Engineer: The target is 30S ribosomal protein S15 from Candidatus Collierbacteria, possibly just one domain of it.
Target sequence: MKNEREIIRARTLTEEREKACAACNLLQQAQHEVRLQLKQAMIDQDAEKITSLRLQLKKNRRGYTGLRHLNKVLFRLRQYI
Starting nanobody and first reference, numbered sequentially: QVKLEESGGGLVQAGGSLRLSCAASGRTDSINAVGWFRQTPGKERELVAAIFSGTGGTHYADSVKGRFTISRDNAKSTVYLQMNSLKPEDTAVYYCAAYDEARNTVYWGPGTQVTVSS

Computed backbone of the complex, before any changes:
């Protein structure tokens, strides 16, 4: 039988996991948008824009990887409740 | 340290309109994506719309395309969601979220209730 402290902790972990999943969705859409603009910049042969968009994509990939890792950690922590 | 505050929610009849605001304060210089999410009890937060500072692009969920418009007022550090042709299924708590690229952190507002009556 769960006590009040355990119920509050489980609710908190569920909320944090939901927020991490939502954040991953936001970054996935950001990556998609950058890829579309990079494709257009390559068609336009705009070297300066290509360089900046590649840097932005690299940053977006790093952010996404970190949030995916947090999501996995929060999922595993739920196992101990 | 970024604080987000949503406003503009409320009760509206189907077919009506509402405009939500997400005001950001604090260190907002590295925020490069802002999204609106919505949530009903027992379900996960659904991405509704997003706007991207670096590219200027926008994204919409299929369920809101043509009815909702996201926009940004850089001078006020505020992102808006204009919701037209509202349906009862749009009833939810709406949250704004901002991604801070420099700190790899997402900030969330406390949410605002939107209720669409038939």
């Amino acid at each position: 039988m769960k006590n009040e402290r355990e119920i509050i902790r489980a609710r908190t972990l569920t909320e944090e996991r939901e927020k991490a999943c939502a954040a991953c969705n936001l970054l996935q859409q950001a990556q998609h948008e950058v890829r579309l603009q990079l494709k257009q910049a390559m068609i336009d042969q705009d070297a300066e824009k290509i360089t900046s968009l590649r840097l932005q994509l690299k940053k977006n990939r790093r952010g996404y990887t970190g949030l995916r890792h947090l999501n996995k950690v929060l999922f595993r922590l739920r196992q101990y409740i | 340290q970024v604080k987000l505050e949503e406003s503009g929610g409320g009760l509206v009849q189907a077919g009506g309109s509402l405009r939500l605001s997400c005001a950001a304060s604090g260190r907002t210089d590295s925020i490069n994506a802002v999204g609106w999410f919505r949530q009903t009890p027992g379900k996960e937060r659904e991405l509704v719309a997003a706007i991207f500072s670096g590219t200027g692009g926008t994204h919409y969920a299929d369920s809101v395309k043509g009815r909702f418009t996201i926009s940004r007022d850089n001078a006020k550090s505020t992102v808006y969601l204009q919701m037209n042709s509202l349906k009862p299924e749009d009833t939810a708590v709406y949250y704004c979220a901002a991604y801070d690229e420099a700190r790899n952190t997402v900030y969330w507002g406390p949410g605002t209730q939107v209720t669409v009556s038939s």
The structures are computed, and so is every verdict on whether a change strengthens, weakens or preserves binding; nothing here is measured.

Engineer: The first variant is p.Ala33Val + p.Phe52Tyr. Ala33, in CDR1, packs against the target's Leu26, and Phe52, in CDR2, lies against the target's Gln29, Ala30 and Glu33. Say whether the pair raises binding.

Analyst: It doesn't; the prediction is that it lowers it, so the starting design remains the reference. The model gives no reliable placement for either new side chain, so new contacts can't be read. Both mutations add size where the binder already sits close to the target, so crowding is a possible reason, but the pair doesn't show which one matters.

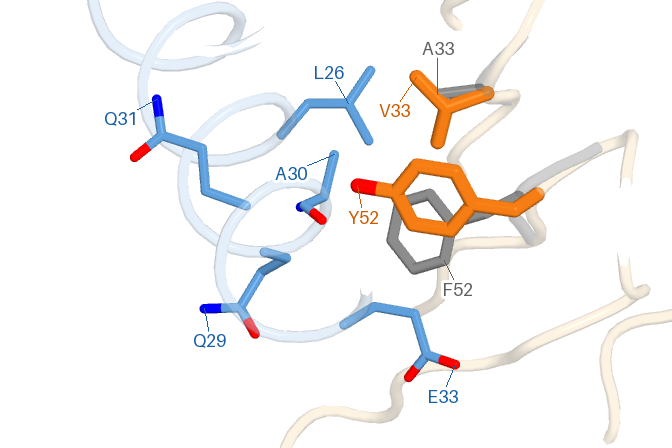
Close-up of p.Phe52Tyr and p.Ala33Val laid onto the reference's pose, with old side chains gray, new ones orange and the target's residues blue, including Leu26, Gln29, Ala30 and Glu33. In every panel, a dashed line is a polar contact in that particular model; the description keeps to bonds found in a majority of the models.

Engineer: Next is p.Gly54Ser, in CDR2. Gly54 has no steady contact with the target. If you can, please tell me: does the binder become less sticky?

Analyst: No, it is predicted to become stickier, and this variant becomes the reference. Ser54 now packs against the target's Gln56. Elsewhere, the binder's Asn104 side chain gains a hydrogen bond to the backbone of the target's Gly63. Probably the serine helps by supplying a side chain where glycine has none.

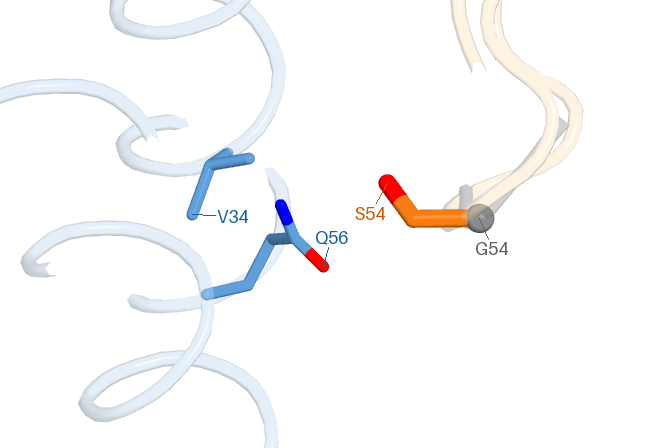
Close-up of p.Gly54Ser with the target's Val34 and Gln56.

Engineer: Now p.Tyr99Met, in CDR3. Tyr99 packs on the target's Leu27. Does the mutation make the association less stable?

Analyst: Yes, much less stable by prediction, so the Ser54 design stays the reference. Met99 still packs on Leu27, and the binder's Glu101 gains a salt bridge with the target's Lys59. But Glu101 loses its hydrogen bond to Gln56, and Asn104 loses the one to Gly63. Methionine is greasy but has no aromatic ring, and that may be what is missed.

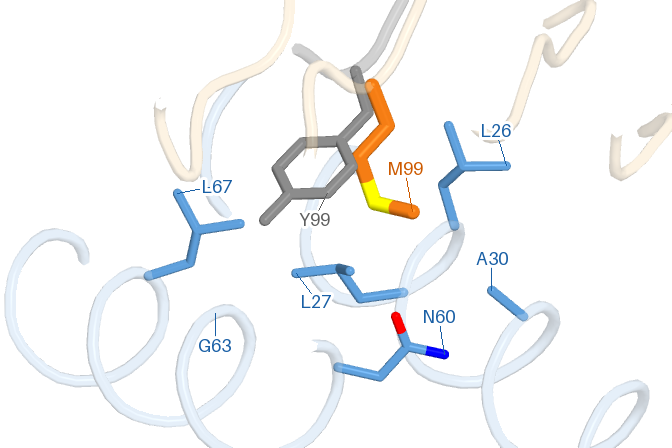
Close-up of p.Tyr99Met with the target's Leu26, Leu27, Ala30, Asn60, Gly63 and Leu67.

Engineer: The same tyrosine changes again in p.Tyr99Arg + p.Val106Thr. Val106, also in CDR3, packs on the target's Ala23. Does this variant raise binding?

Analyst: It doesn't; binding is predicted to fall sharply, and the reference is unchanged. Neither new side chain has a dependable modelled position. Both mutations put more polar groups beside nonpolar target residues, a plausible cost, though their shares can't be separated.

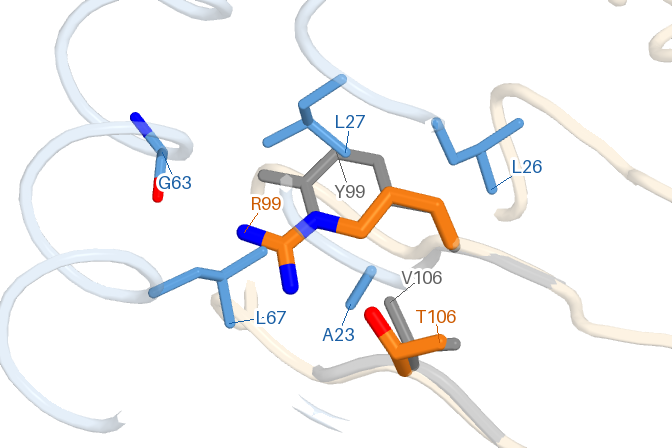
Close-up of p.Tyr99Arg and p.Val106Thr laid onto the reference's pose, with the target's Ala23, Leu26, Leu27, Gly63 and Leu67.

Engineer: p.Ala97Gly is at the start of CDR3, where Ala97 only grazes the target's Leu26. Is the binder less sticky with glycine there?

Analyst: No, stickier, according to the prediction, and Gly97 joins Ser54 in the new reference. The contacts don't explain it: Gly97 still only grazes Leu26, and the binder's Leu47 even loses its packing on the target's Asn25.

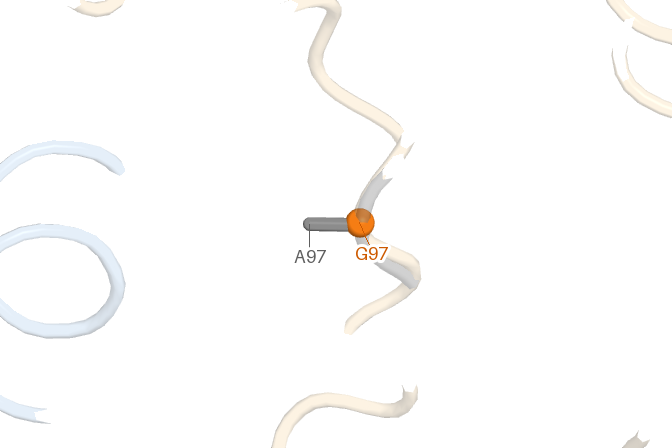
Close-up of p.Ala97Gly, where no target residue is close enough to be drawn.

Engineer: Then take that position the other way, with p.Gly97Ile. Gly97 has just that glancing contact with Leu26. Does isoleucine make the association less stable?

Analyst: Yes, far less stable in the prediction, so Gly97 is kept. Ile97 does pack on Leu26, Leu47 regains Asn25, and the binder's Thr55 reaches the target's Val34. Against that, three hydrogen bonds to the target vanish: Gln39 to Glu18, Thr55 to Glu33, and Asn104 to the Gly63 backbone. A bulky side chain probably crowds this spot and disturbs contacts elsewhere.

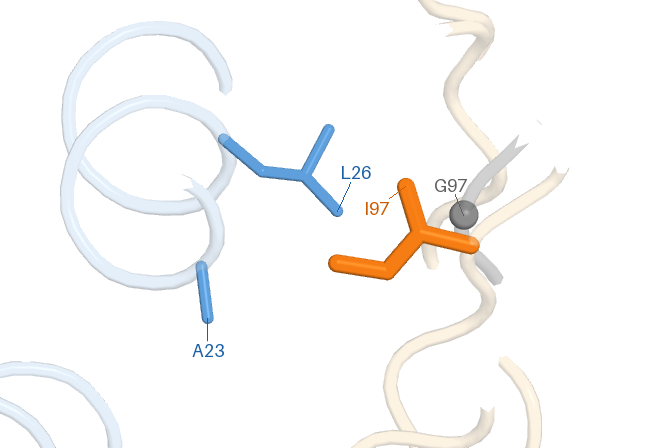
Close-up of p.Gly97Ile with the target's Ala23 and Leu26.

Engineer: p.Glu101Arg reverses a charge in CDR3. Glu101 hydrogen-bonds to the target's Gln56 and packs against its Lys59. Say whether arginine raises binding.

Analyst: It doesn't; the predicted effect is a large loss, and the reference stands. Arg101 has no trustworthy placement in the model. The likely problem is charge: arginine and Lys59 are both positive and should repel.

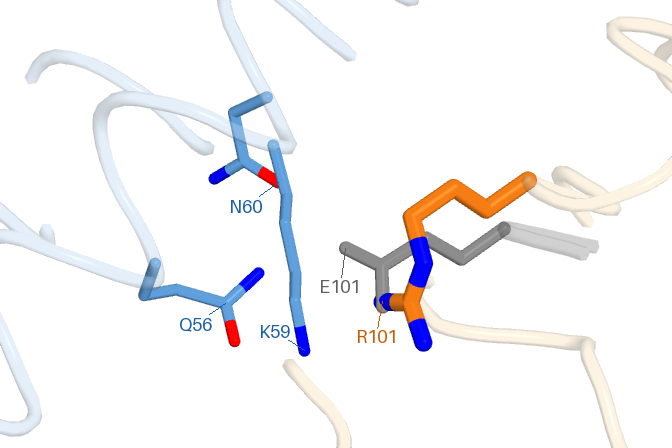
Close-up of p.Glu101Arg with the target's Gln56, Lys59 and Asn60.

Engineer: Back to position 99 with p.Tyr99Leu. The tyrosine packs on Leu27. Would this variant be less sticky toward the target?

Analyst: Yes, much less sticky by prediction, and Tyr99 stays in the reference. Leu99 packs on both Leu26 and Leu27, and the binder's Arg45 gains packing on the target's Ala22. Yet Ser54 loses Gln56, Thr55 loses its packing on Glu33, and Asn104 loses its hydrogen bond to Gly63. As with methionine, a greasy side chain without the ring seems not to be enough.

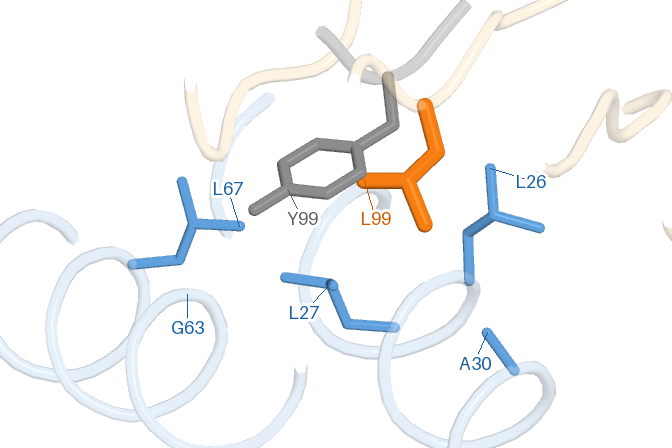
Close-up of p.Tyr99Leu with the target's Leu26, Leu27, Ala30, Gly63 and Leu67.

Engineer: p.Gly57Ser is in CDR2, where Gly57 just brushes the target's Glu33. Does it make the association less stable?

Analyst: No, the predicted stability is about the same, so the reference isn't replaced. Ser57 forms a hydrogen bond to Glu33, but Thr55 gives up both its hydrogen bond to and its packing on that residue. Thr55 instead packs on Val34 and hydrogen-bonds through its backbone to the target's Gln37, while Phe52 adds Leu26. The gains and losses may simply cancel.

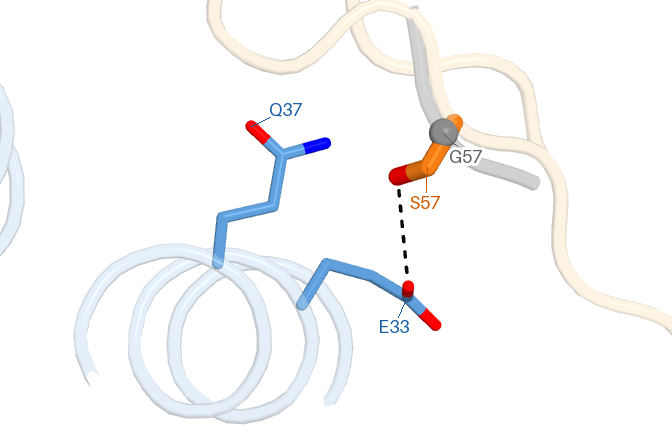
Close-up of p.Gly57Ser with the target's Glu33 and Gln37.

Engineer: p.Ser54Leu revisits the CDR2 serine that packs on Gln56. Does leucine raise binding?

Analyst: It doesn't; predicted binding is flat, and Ser54 stays. Leu54 packs on Gln56 too. Keeping that contact may matter more here than whether the side chain is polar.

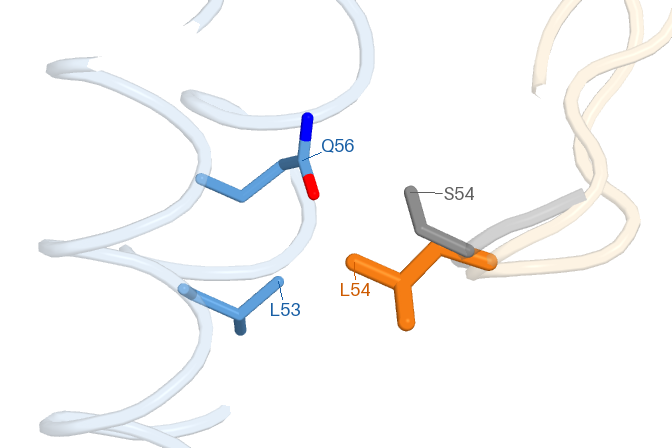
Close-up of p.Ser54Leu with the target's Leu53 and Gln56.

Engineer: p.Phe52Asn replaces the CDR2 phenylalanine that packs on Gln29, Ala30 and Glu33. Does the binder become less sticky?

Analyst: Yes, the model predicts a far less sticky binder, and the reference keeps Phe52. Asn52 can't be placed with confidence. Asparagine is smaller, polar and not aromatic, so it probably can't replace the broad packing of phenylalanine.

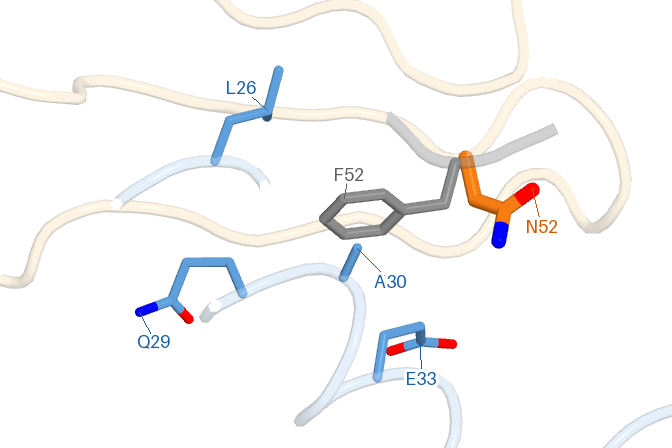
Close-up of p.Phe52Asn laid onto the reference's pose, with the target's Leu26, Gln29, Ala30 and Glu33.

Engineer: p.Glu101Ala trims the CDR3 glutamate that hydrogen-bonds to Gln56 and packs on Lys59. Is the association less stable without it?

Analyst: Yes, much less stable, as predicted, so Glu101 remains. Ala101 has no steady contact with the target, and Asn104 also loses its hydrogen bond to Gly63. Alanine brings no new charge, so the loss here more likely reflects the missing glutamate contacts.

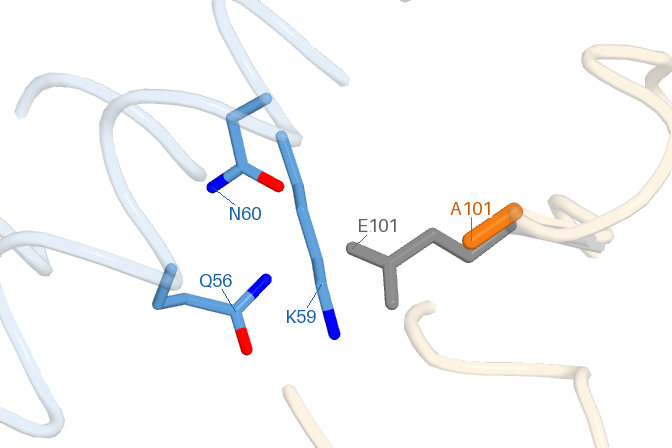
Close-up of p.Glu101Ala with the target's Gln56, Lys59 and Asn60.

Engineer: Next, p.Gly35Lys + p.Thr58Tyr. Gly35, in CDR1, lightly touches Leu26, and Thr58, in CDR2, lightly touches Glu33. Say whether the pair raises binding.

Analyst: It doesn't; a steep drop is predicted, with no change of reference. Neither new side chain has a reliable modelled position. Both are much larger than what they replace, so crowding is a fair guess, but the blame can't be divided.

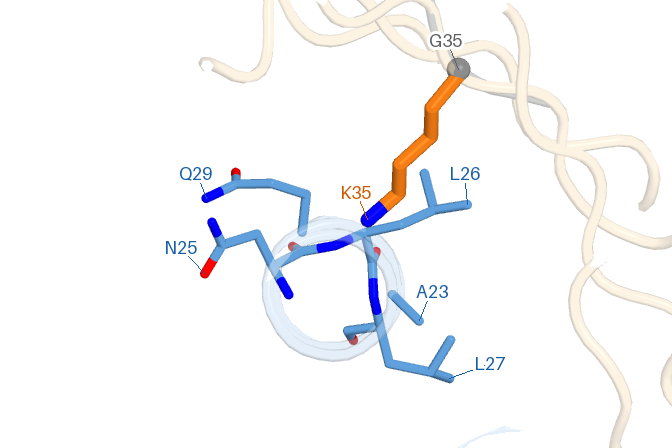
Close-up of p.Gly35Lys laid onto the reference's pose, with the target's Ala23, Asn25, Leu26, Leu27 and Gln29.

Engineer: p.Ala102Ser + p.Asn104Phe changes two CDR3 residues. Ala102 has no steady target contact; Asn104 packs on Gly63 and hydrogen-bonds to its backbone. Is this variant less sticky?

Analyst: Yes, less sticky by prediction, so the reference holds. Ser102 still makes no steady contact. Phe104 packs on Gly63 and also on the target's Arg62, but it can't form asparagine's side-chain hydrogen bond. That loss may outweigh the extra packing, though the serine's share is unknown.

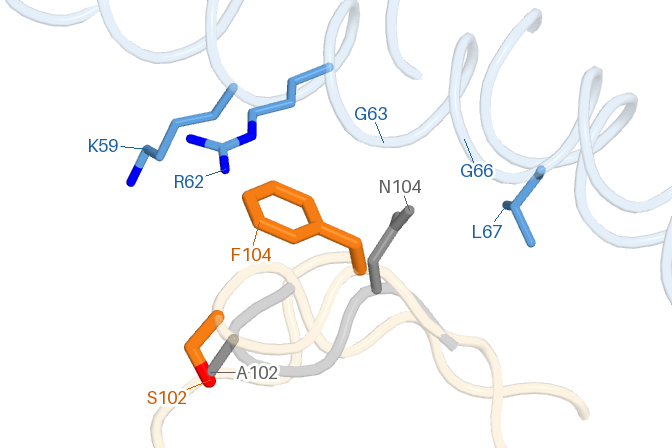
Close-up of p.Asn104Phe and p.Ala102Ser with the target's Lys59, Arg62, Gly63, Gly66 and Leu67.

Engineer: p.Asn32Ser + p.Gly35Asn is in CDR1. Asn32 skims Gln56, and Gly35 skims Leu26. Does the pair make the association less stable?

Analyst: Yes, the prediction is a much less stable association, and the reference stays put. Neither replacement is placed confidently. Asn35 adds polar bulk near greasy Leu26, which may hurt, but the pair doesn't isolate it.

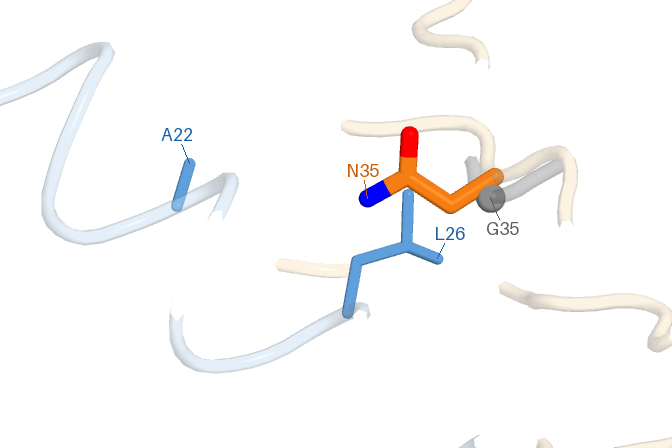
Close-up of p.Gly35Asn with the target's Ala22 and Leu26.

Engineer: p.Gly57Trp + p.Tyr99His combines CDR2 and CDR3. Gly57 brushes Glu33, while Tyr99 packs on Leu27. Does this raise binding?

Analyst: It doesn't; predicted binding falls heavily, and the reference is retained. No dependable pose exists for either new side chain. Tryptophan is very bulky, and histidine is smaller and more polar than tyrosine; either could be at fault.

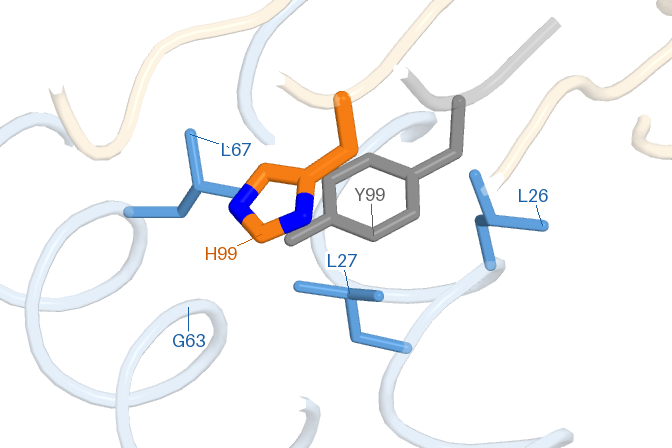
Close-up of p.Tyr99His with the target's Leu26, Leu27, Gly63 and Leu67.

Engineer: p.Ser53Phe + p.Val106Leu pairs CDR2 with CDR3. Ser53 has no steady target contact, and Val106 packs on Ala23. Does the binder become less sticky?

Analyst: No, stickier, the model predicts, and this variant becomes the reference. Phe53 still has no steady contact, while Leu106 packs on both Ala22 and Ala23. Phe37 gains Leu26, Leu47 gains Asn25, and Ser54 gains a hydrogen bond to Gln56. Lost are Ala33's packing on Leu26, Gln39's hydrogen bond to Glu18 and Arg45's packing on Lys19. Leucine's extra greasy surface may help, but the pair leaves the credit undivided.

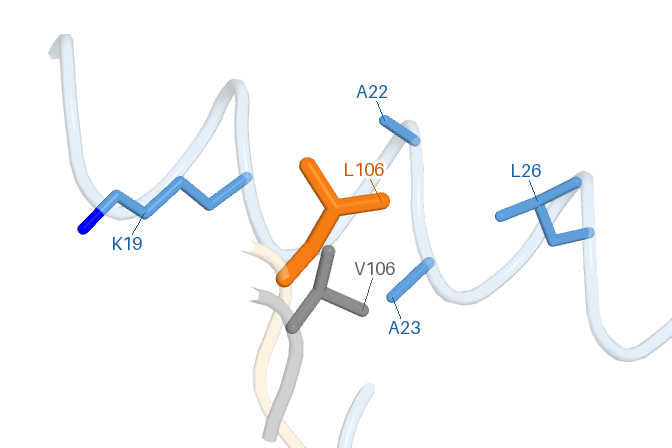
Close-up of p.Val106Leu with the target's Lys19, Ala22, Ala23 and Leu26.

Engineer: Which design is the overall best?

Analyst: That last reference, which carries p.Ser53Phe + p.Gly54Ser + p.Ala97Gly + p.Val106Leu relative to the start. It is predicted to bind far better than the starting design.
Final sequence: QVKLEESGGGLVQAGGSLRLSCAASGRTDSINAVGWFRQTPGKERELVAAIFFSTGGTHYADSVKGRFTISRDNAKSTVYLQMNSLKPEDTAVYYCGAYDEARNTLYWGPGTQVTVSS

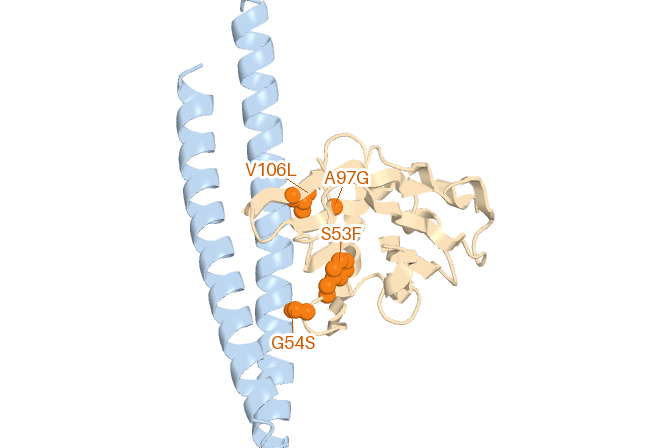
The whole final complex, with the target pale blue, the binder pale orange and the side chains that differ from the start shown as orange spheres.

Engineer: What does this target want from a binder?

Analyst: The predictions favor a greasy, partly aromatic center with specific polar contacts around it. Tyr99 should stay: methionine and leucine each cost a lot alone, even while touching Leu27, and the pairs containing arginine or histidine also did badly. Phe52 suits Gln29, Ala30 and Glu33; asparagine fails there, while tyrosine was tried only alongside Ala33Val. At 106, a greasy side chain facing Ala22 and Ala23 looks suitable, with leucine favored only as part of a pair.

Among the polar contacts, keep Glu101 for Gln56 and Lys59, since both alanine and arginine are predicted to be costly. Asn104 appears useful for its hydrogen bond to Gly63, though its replacement was paired. Position 54 benefits from a side chain that reaches Gln56, and serine and leucine score alike.

Avoid bulk at 97, where glycine is favored over alanine and isoleucine does badly. Gly35 probably should stay small too, but both of its replacements came in pairs. Position 57 tolerates serine; tryptophan there remains unresolved. Above all, a new contact is no guarantee: several variants gained one and were still predicted to bind worse.